Scientist: The target is a dinitrogenase iron-molybdenum cofactor biosynthesis domain-containing protein from Shuttleworthia. The site spans a helix, neighbouring strands and loops.

Target sequence: MPDRRIPMGLNYVAVTYDAGKPIPRFEKASYFNIYYVKAGKYSHGQMLSTLDIPADQLVDQLTAMRIKRVIARDFAPKSMALLRKAGIEFYGFSGGTDAAIAAYTRGELSPL

Starting nanobody, numbered sequentially: EVQLVESGGGLVQAGGSLRLSCVASGIDIEDEVLAWYRQPPGNERDWVATISDVKIVYADSVKGRFTVSRDNAKNTLYLQMNSLEPEDTATYYCWDFPENIWGQGTLVTVSS

Folding the sequences together gives this model.
Amino acid sequence: MPDRRIPMGLNYVAVTYDAGKPIPRFEKASYFNIYYVKAGKYSHGQMLSTLDIPADQLVDQLTAMRIKRVIARDFAPKSMALLRKAGIEFYGFSGGTDAAIAAYTRGELSPL
Amino acid sequence: EVQLVESGGGLVQAGGSLRLSCVASGIDIEDEVLAWYRQPPGNERDWVATISDVKIVYADSVKGRFTVSRDNAKNTLYLQMNSLEPEDTATYYCWDFPENIWGQGTLVTVSS
Repeated sequence: MPDRRIPMGLNYVAVTYDAGKPIPRFEKASYFNIYYVKAGKYSHGQMLSTLDIPADQLVDQLTAMRIKRVIARDFAPKSMALLRKAGIEFYGFSGGTDAAIAAYTRGELSPL
Repeated sequence: EVQLVESGGGLVQAGGSLRLSCVASGIDIEDEVLAWYRQPPGNERDWVATISDVKIVYADSVKGRFTVSRDNAKNTLYLQMNSLEPEDTATYYCWDFPENIWGQGTLVTVSS
């Protein structure tokens, strides 16, 4: 049986989400879709509300959740500085949430 | 199967205190990523705090007034709420991030 003590941050990727629209910029997202990534494959785990949460609190929350990777349309300079300081890799993408995580999983995205 | 059961909610006057409990089964809370959320009447769930082995983080609205802790022997997560205000009125939920499991909630009503 799988052991739930396995480090979680190594396998999770957060992708910004705004229903019915391309993924939004980091600071304007209403949600993160949290994907579990393993062995070149991905599955959607959960959706986390991020509405009205300032960028520094978002970064702190990702850190507490041991999420080490985030994908958004783009990032404000202050957010990039916060993410970099927290050791969180971040990636830009234009398109839908499924396309973003698929491109990430295929190694098609480079960290900013 | 993961289950979370909240308790400790009730009616309290402004300035008062309550301690909420979240008893977990099916997981070991010691290394788990857990969070408290609250849903004010007629509103969406708002993030309150997240706890993991990395750090504990709080929403600005509760920082300094609320404290998260856990008792590993009882497999229980606590939310100590001090200096309660009427805007703290909400149903409080605990949440297990890896399994995306919510408890049933416990109602806190703060009267002026």

Colleague: All structures and binding outcomes here are computed, with no experiment behind them. Initially, the binder's CDR2 lies along the target helix, forming salt bridges to target Asp60 and Arg66, while CDR3 covers a largely hydrophobic patch around target Met65. Each round modifies the best design so far, the parent.

Scientist: What does F97L do? Binder Phe97, in CDR3, rests against target Tyr12, Ile34, Gln46, Met65 and Ile67, and its backbone hydrogen-bonds to Gln46.

Colleague: It ranks far lower, with no reliable pose. Leucine is hydrophobic too, but may be too short or branched for this patch.

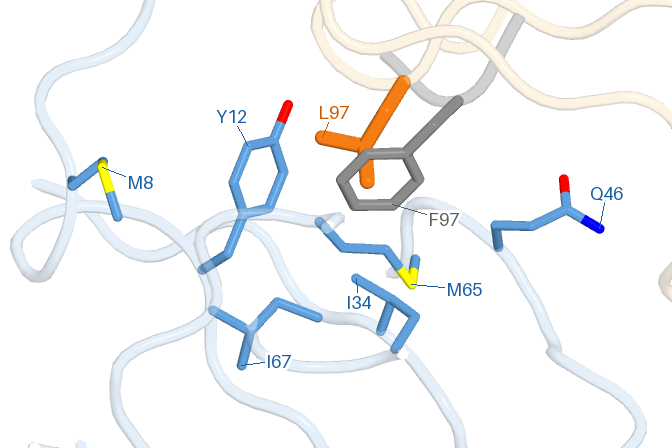
F97L near target Tyr12 and Met65, with the old side chain gray, the new orange and target residues blue. Throughout, dashed lines are the polar contacts of just the one model drawn; the discussion ignores those that don't recur across predictions.

Scientist: And F97Y, at that same patch?

Colleague: Predicted binding is much weaker, and the pose is uncertain. The added hydroxyl may be costly to bury among nonpolar groups. Phe97 stays.

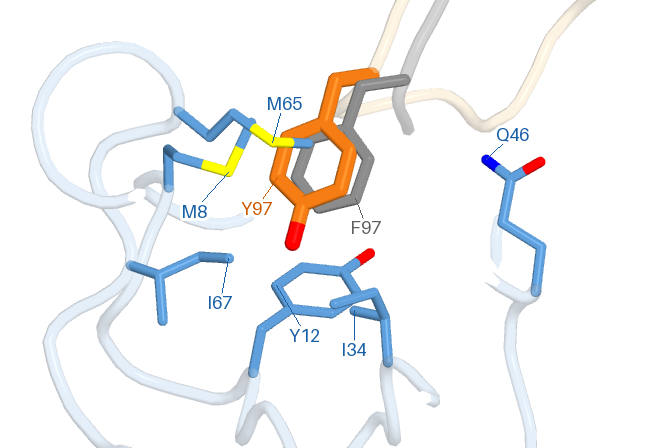
F97Y with target Tyr12, Ile34 and Ile67.

Scientist: What about D31I/A59P? In CDR1, Asp31's backbone hydrogen-bonds to target Arg66; in CDR2, Ala59 has no lasting contact.

Colleague: The pair ranks higher and becomes the parent. Ile31 keeps that bond, Pro59 grazes target Gln57, and binder Asp60 gains a backbone hydrogen bond to Gln57. Removing an acid or stiffening the backbone could help, but neither replacement is isolated.

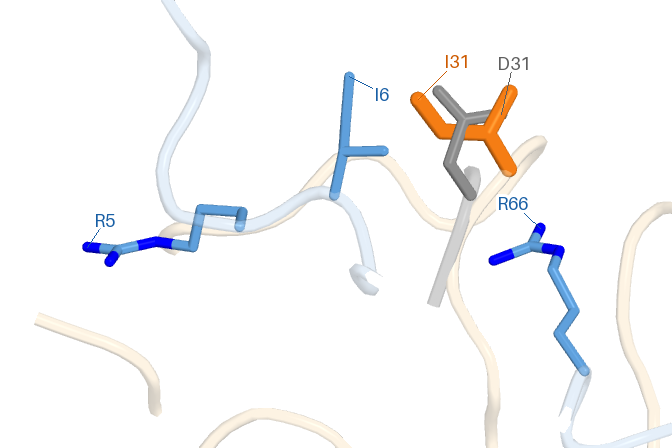
D31I beside target Arg5, Ile6 and Arg66.

Scientist: How does I27L fare? CDR1's Ile27 makes no consistent target contact.

Colleague: It ranks about level, so the parent stays. Leu27 only brushes target Arg4, probably too peripheral to matter.

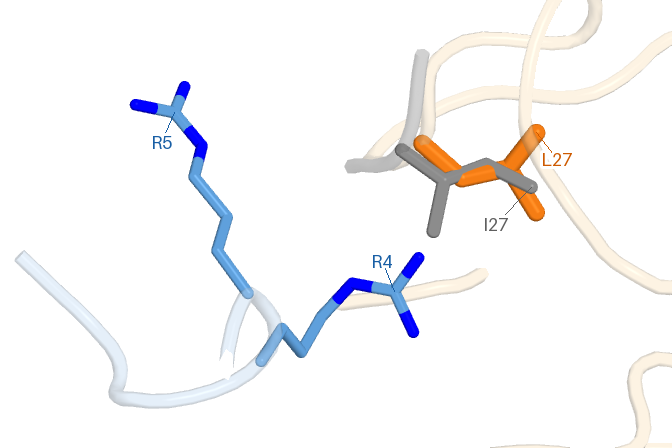
I27L near target Arg4 and Arg5.

Scientist: And Y58I/P98Y? CDR2's Tyr58 skims target Gln57, and CDR3's Pro98 skims target Tyr12.

Colleague: The ranking hardly moves, and neither is kept. Ile58 still skims Gln57, while Tyr98 lies against target Ile6 and Tyr12. Binder Thr50 gains a hydrogen bond to target Gln61, but some packing on target Ala64 and the backbone bond to Arg66 disappear. Gains and losses may cancel.

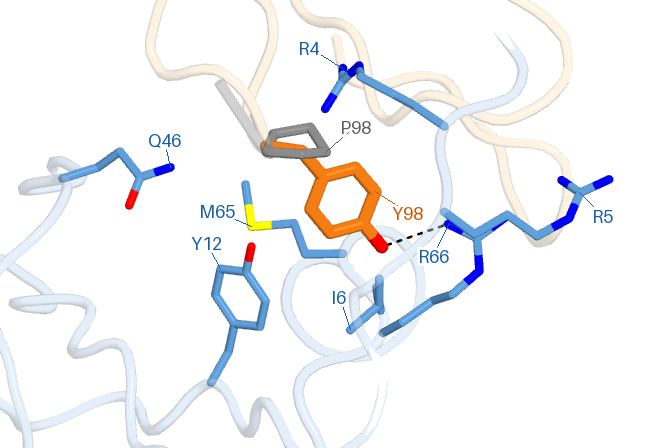
P98Y with target Ile6 and Tyr12.

Scientist: What of K55Y/F97Y? CDR2's Lys55 forms a salt bridge with target Asp60 and touches Thr63 and Ala64; binder Phe97 covers the hydrophobic patch.

Colleague: It ranks far below the parent, without a dependable pose. F97Y was damaging alone and could account for this, so the effect of K55Y is unknown.

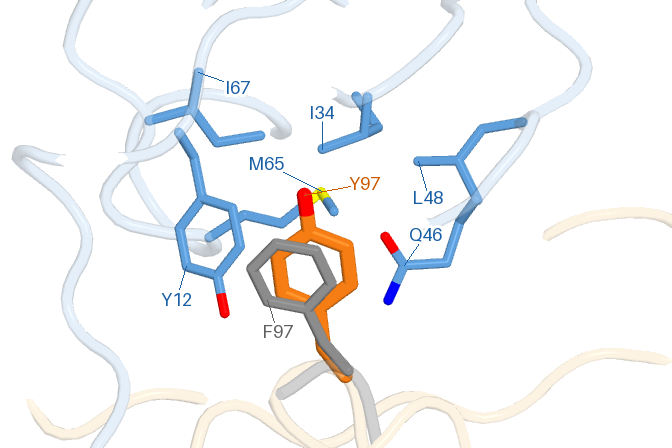
F97Y laid onto the parent's pose, near target Tyr12 and Met65.

Scientist: And F97M, replacing the ring that meets target Tyr12, Ile34, Gln46, Met65 and Ile67?

Colleague: That is predicted to bind more tightly and is carried forward. Met97 contacts Tyr12 and Met65, and its backbone now hydrogen-bonds to target Tyr36. Framework Tyr37 and Trp102 gain packing against target Leu48 and Gln46, respectively, while binder Asn100 shifts its packing to target Gly45. A flexible, unbranched, nonpolar chain may settle where leucine and tyrosine cannot.

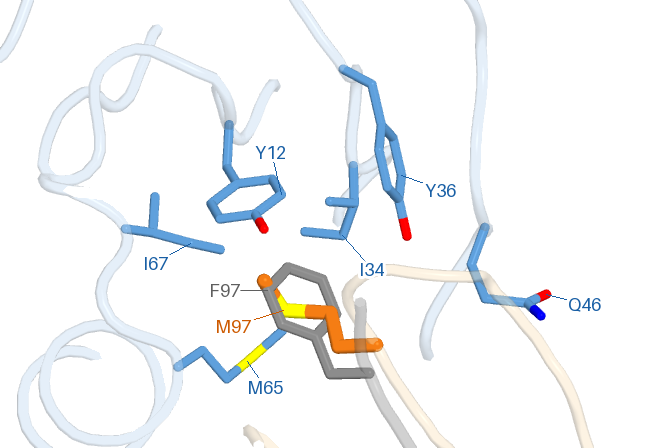
F97M among target Tyr12, Tyr36 and Met65.

Scientist: What happens with N100L? CDR3's Asn100 sits against target Gly45, hydrogen-bonding to its backbone and to Gln46.

Colleague: It ranks much lower. Leu100 still touches Gly45, but both hydrogen bonds vanish, which probably explains the drop. Binder Lys55 also loses contact with target Thr63.

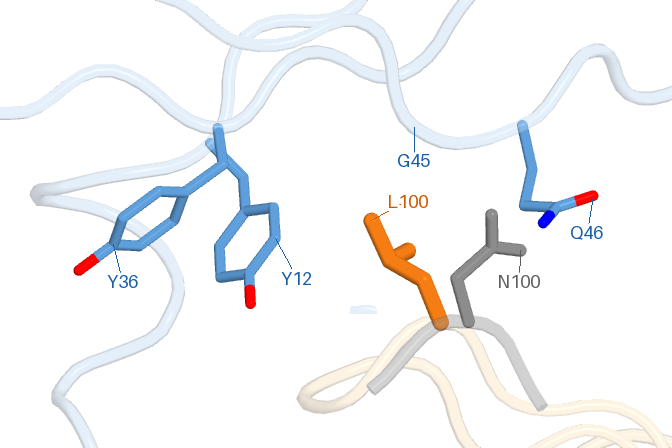
N100L beside target Gly45 and Gln46.

Scientist: And P98E? Binder Pro98 lightly touches target Tyr12 and Tyr36.

Colleague: Predicted binding is about unchanged, so proline stays. Glu98 forms a salt bridge with target Arg66, but that may only repay the cost of shedding water and loosening the loop.

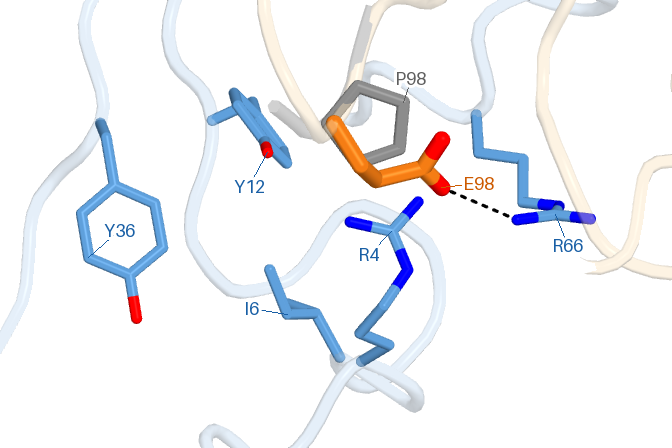
P98E with target Tyr12, Tyr36 and Arg66.

Scientist: How about V57N? CDR2's Val57 leans on Asp60 and Ala64 of the target helix.

Colleague: The design ranks far lower and has no convincing placement. Polar asparagine probably substitutes poorly for valine against alanine's methyl group.

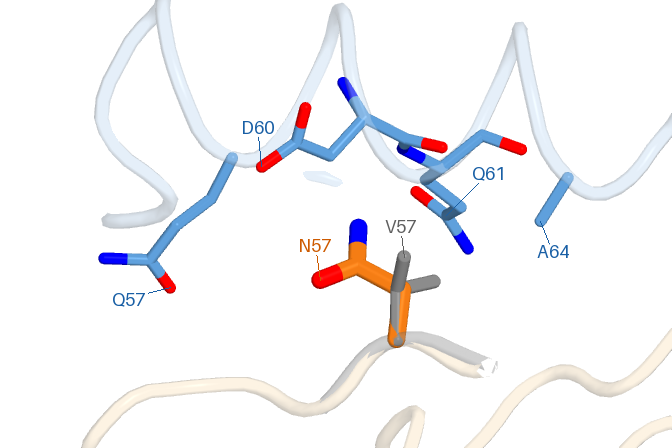
V57N laid onto the parent's pose, near target Asp60 and Ala64.

Scientist: And Y58S, where binder Tyr58 just reaches target Gln57?

Colleague: It roughly ties with the parent, which stays. Ser58 makes no persistent contact, suggesting the ring adds little to the interface.

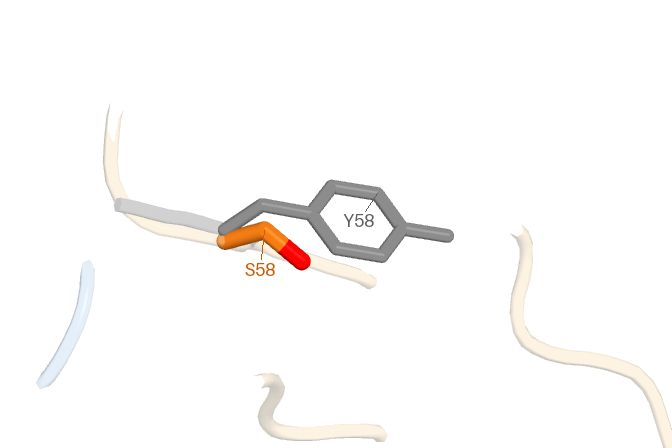
Y58S, with no target residue close enough to draw.

Scientist: What does I31K do? In this parent, binder Ile31 only grazes target Arg5.

Colleague: Tighter binding is predicted, making this the new parent. Lys31 regains the backbone hydrogen bond to target Arg66. Aspartate and isoleucine made that bond earlier too, so the contacts don't explain why lysine is preferred.

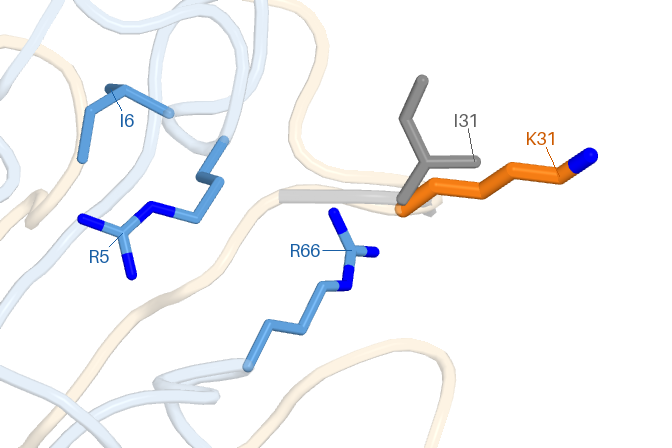
I31K near target Arg5, Ile6 and Arg66.

Scientist: And V33T? CDR1's Val33 nestles against target Met65 and Arg66.

Colleague: It ranks much lower, and no trustworthy pose emerges. Threonine has nearly valine's shape, so the likely problem is a hydroxyl where a methyl suits the surface.

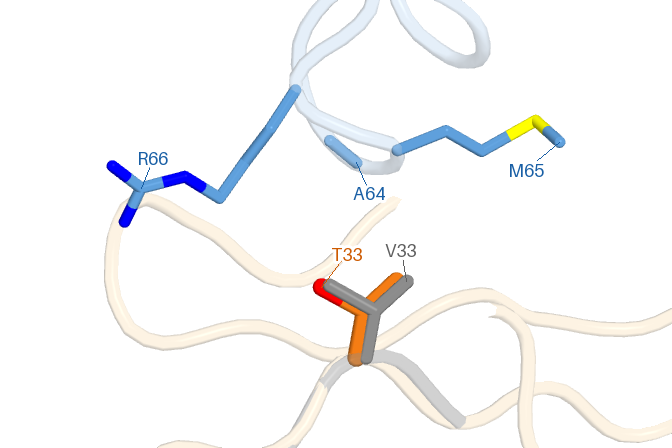
V33T beside target Ala64, Met65 and Arg66.

Scientist: What about V54T? CDR2's Val54 rests on target Arg66.

Colleague: This is predicted to bind far more weakly, with its placement unresolved. Arginine has a hydrocarbon stem, which may favor a fully nonpolar neighbour.

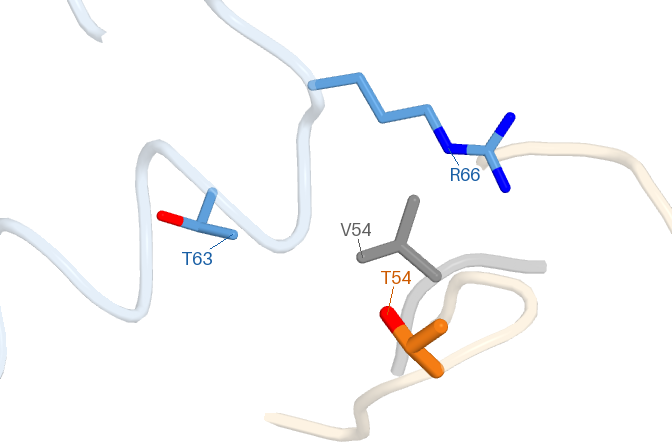
V54T with target Thr63 and Arg66.

Scientist: And D53Y/V57L? Binder Asp53 forms a salt bridge with target Arg66, and binder Val57 contacts target Asp60 and Ala64.

Colleague: Together they rank far lower, leaving the pose in doubt. Tyrosine removes the charge pairing and leucine may crowd the helix; either could be responsible.

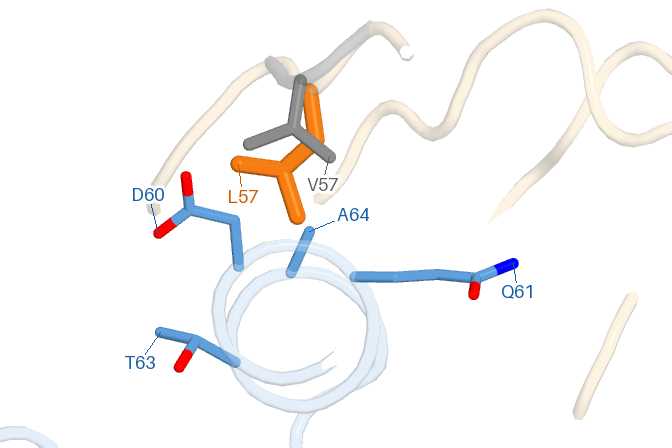
V57L laid onto the parent's pose, beside target Asp60 and Ala64.

Scientist: How does P59A/P98Y fare? Binder Pro59 brushes target Gln57, and binder Pro98 brushes target Tyr12 and Tyr36.

Colleague: It ranks much lower. Ala59 still brushes Gln57, Tyr98 meets target Met8 and Tyr12, and binder Glu99 gains a salt bridge to target Arg4. However, the framework loses packing against target Leu48 and Tyr31, plus its backbone bond to Gln57. That bond first appeared alongside Pro59, hinting that proline supports it, though the two replacements can't be separated here.

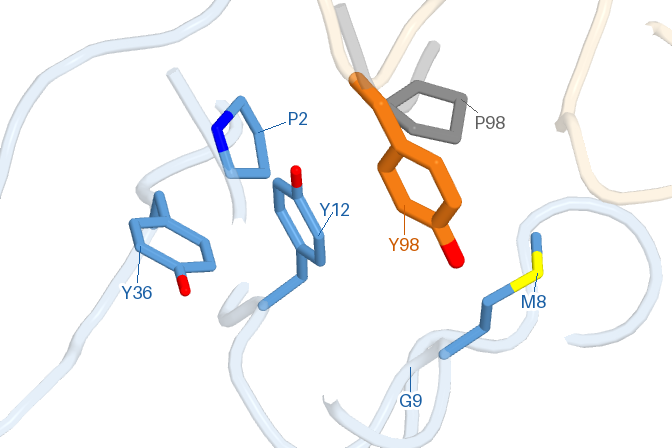
P98Y near target Met8, Tyr12 and Tyr36.

Scientist: And V54A/N100R? Binder Val54 touches target Arg66; binder Asn100 lies against target Tyr36 and Gly45, hydrogen-bonding to Gly45 and Gln46.

Colleague: Far weaker binding is predicted, with no reliable arrangement. Alanine may be too small, or arginine too long to reproduce those bonds.

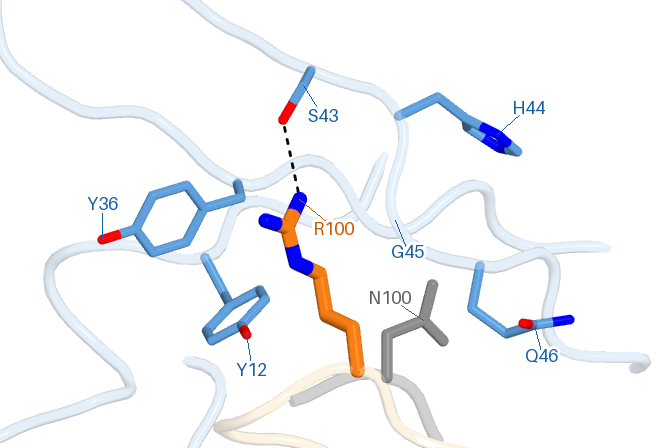
N100R with target Tyr36, Gly45 and Gln46.

Scientist: What about S52I/M97E? CDR2's Ser52 hydrogen-bonds to target Ala64's backbone. Binder Met97 contacts target Tyr12, Met65 and Ile67, with a backbone bond to Tyr36.

Colleague: The pair ranks far lower and cannot be placed with confidence. Isoleucine lacks serine's hydroxyl, and glutamate brings charge to a hydrophobic patch. Either or both could hurt.

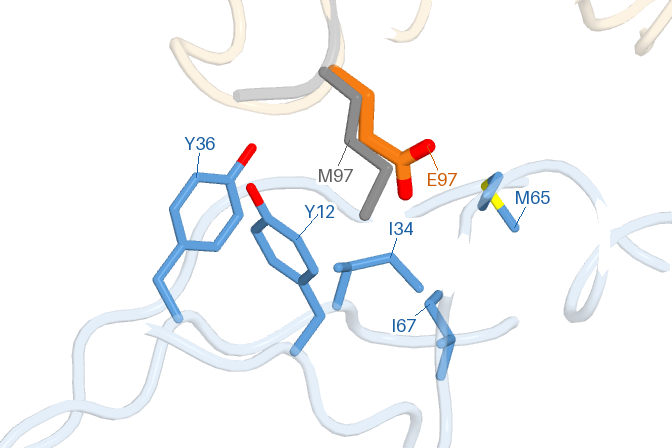
M97E laid onto the parent's pose, among target Tyr12, Met65 and Ile67.

Scientist: Which design is best overall?

Colleague: The one carrying D31K/A59P/F97M, which ranks far higher than the start and has a confidently predicted interface.

Its sequence: EVQLVESGGGLVQAGGSLRLSCVASGIDIEKEVLAWYRQPPGNERDWVATISDVKIVYPDSVKGRFTVSRDNAKNTLYLQMNSLEPEDTATYYCWDMPENIWGQGTLVTVSS

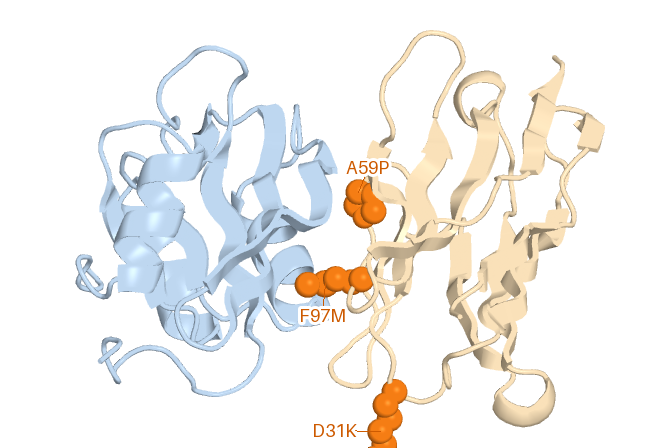
The final complex, with the target pale blue, the binder pale orange and side chains differing from the start as orange spheres.

Scientist: So what does this target want from a binder?

Colleague: The predictions favor a nonpolar centre with well-placed polar partners around it. At binder position 97, flexible methionine suits target Tyr12, Met65 and Ile67 best of the residues tried. Valines at binder positions 33, 54 and 57 supply compact packing around target Ala64, Met65 and Arg66, and binder Asn100 supplies a short amide for hydrogen bonds to target Gly45 and Gln46.

The best model also keeps binder Ser52's hydrogen bond and the salt bridges from binder Asp53 and Lys55, though none of these is replaced alone. Binder Tyr37, Trp47, Trp95 and Trp102 add aromatic packing. Lysine is favored at binder position 31 and, less certainly, proline at 59, while 27 and 58 look tolerant.

The predictions disfavor leucine or tyrosine at 97, polar replacements for the three valines, and loss of the amide at 100. Extra contacts from position 98 bring no gain in any design tried, so a new contact alone is no reason to expect tighter binding.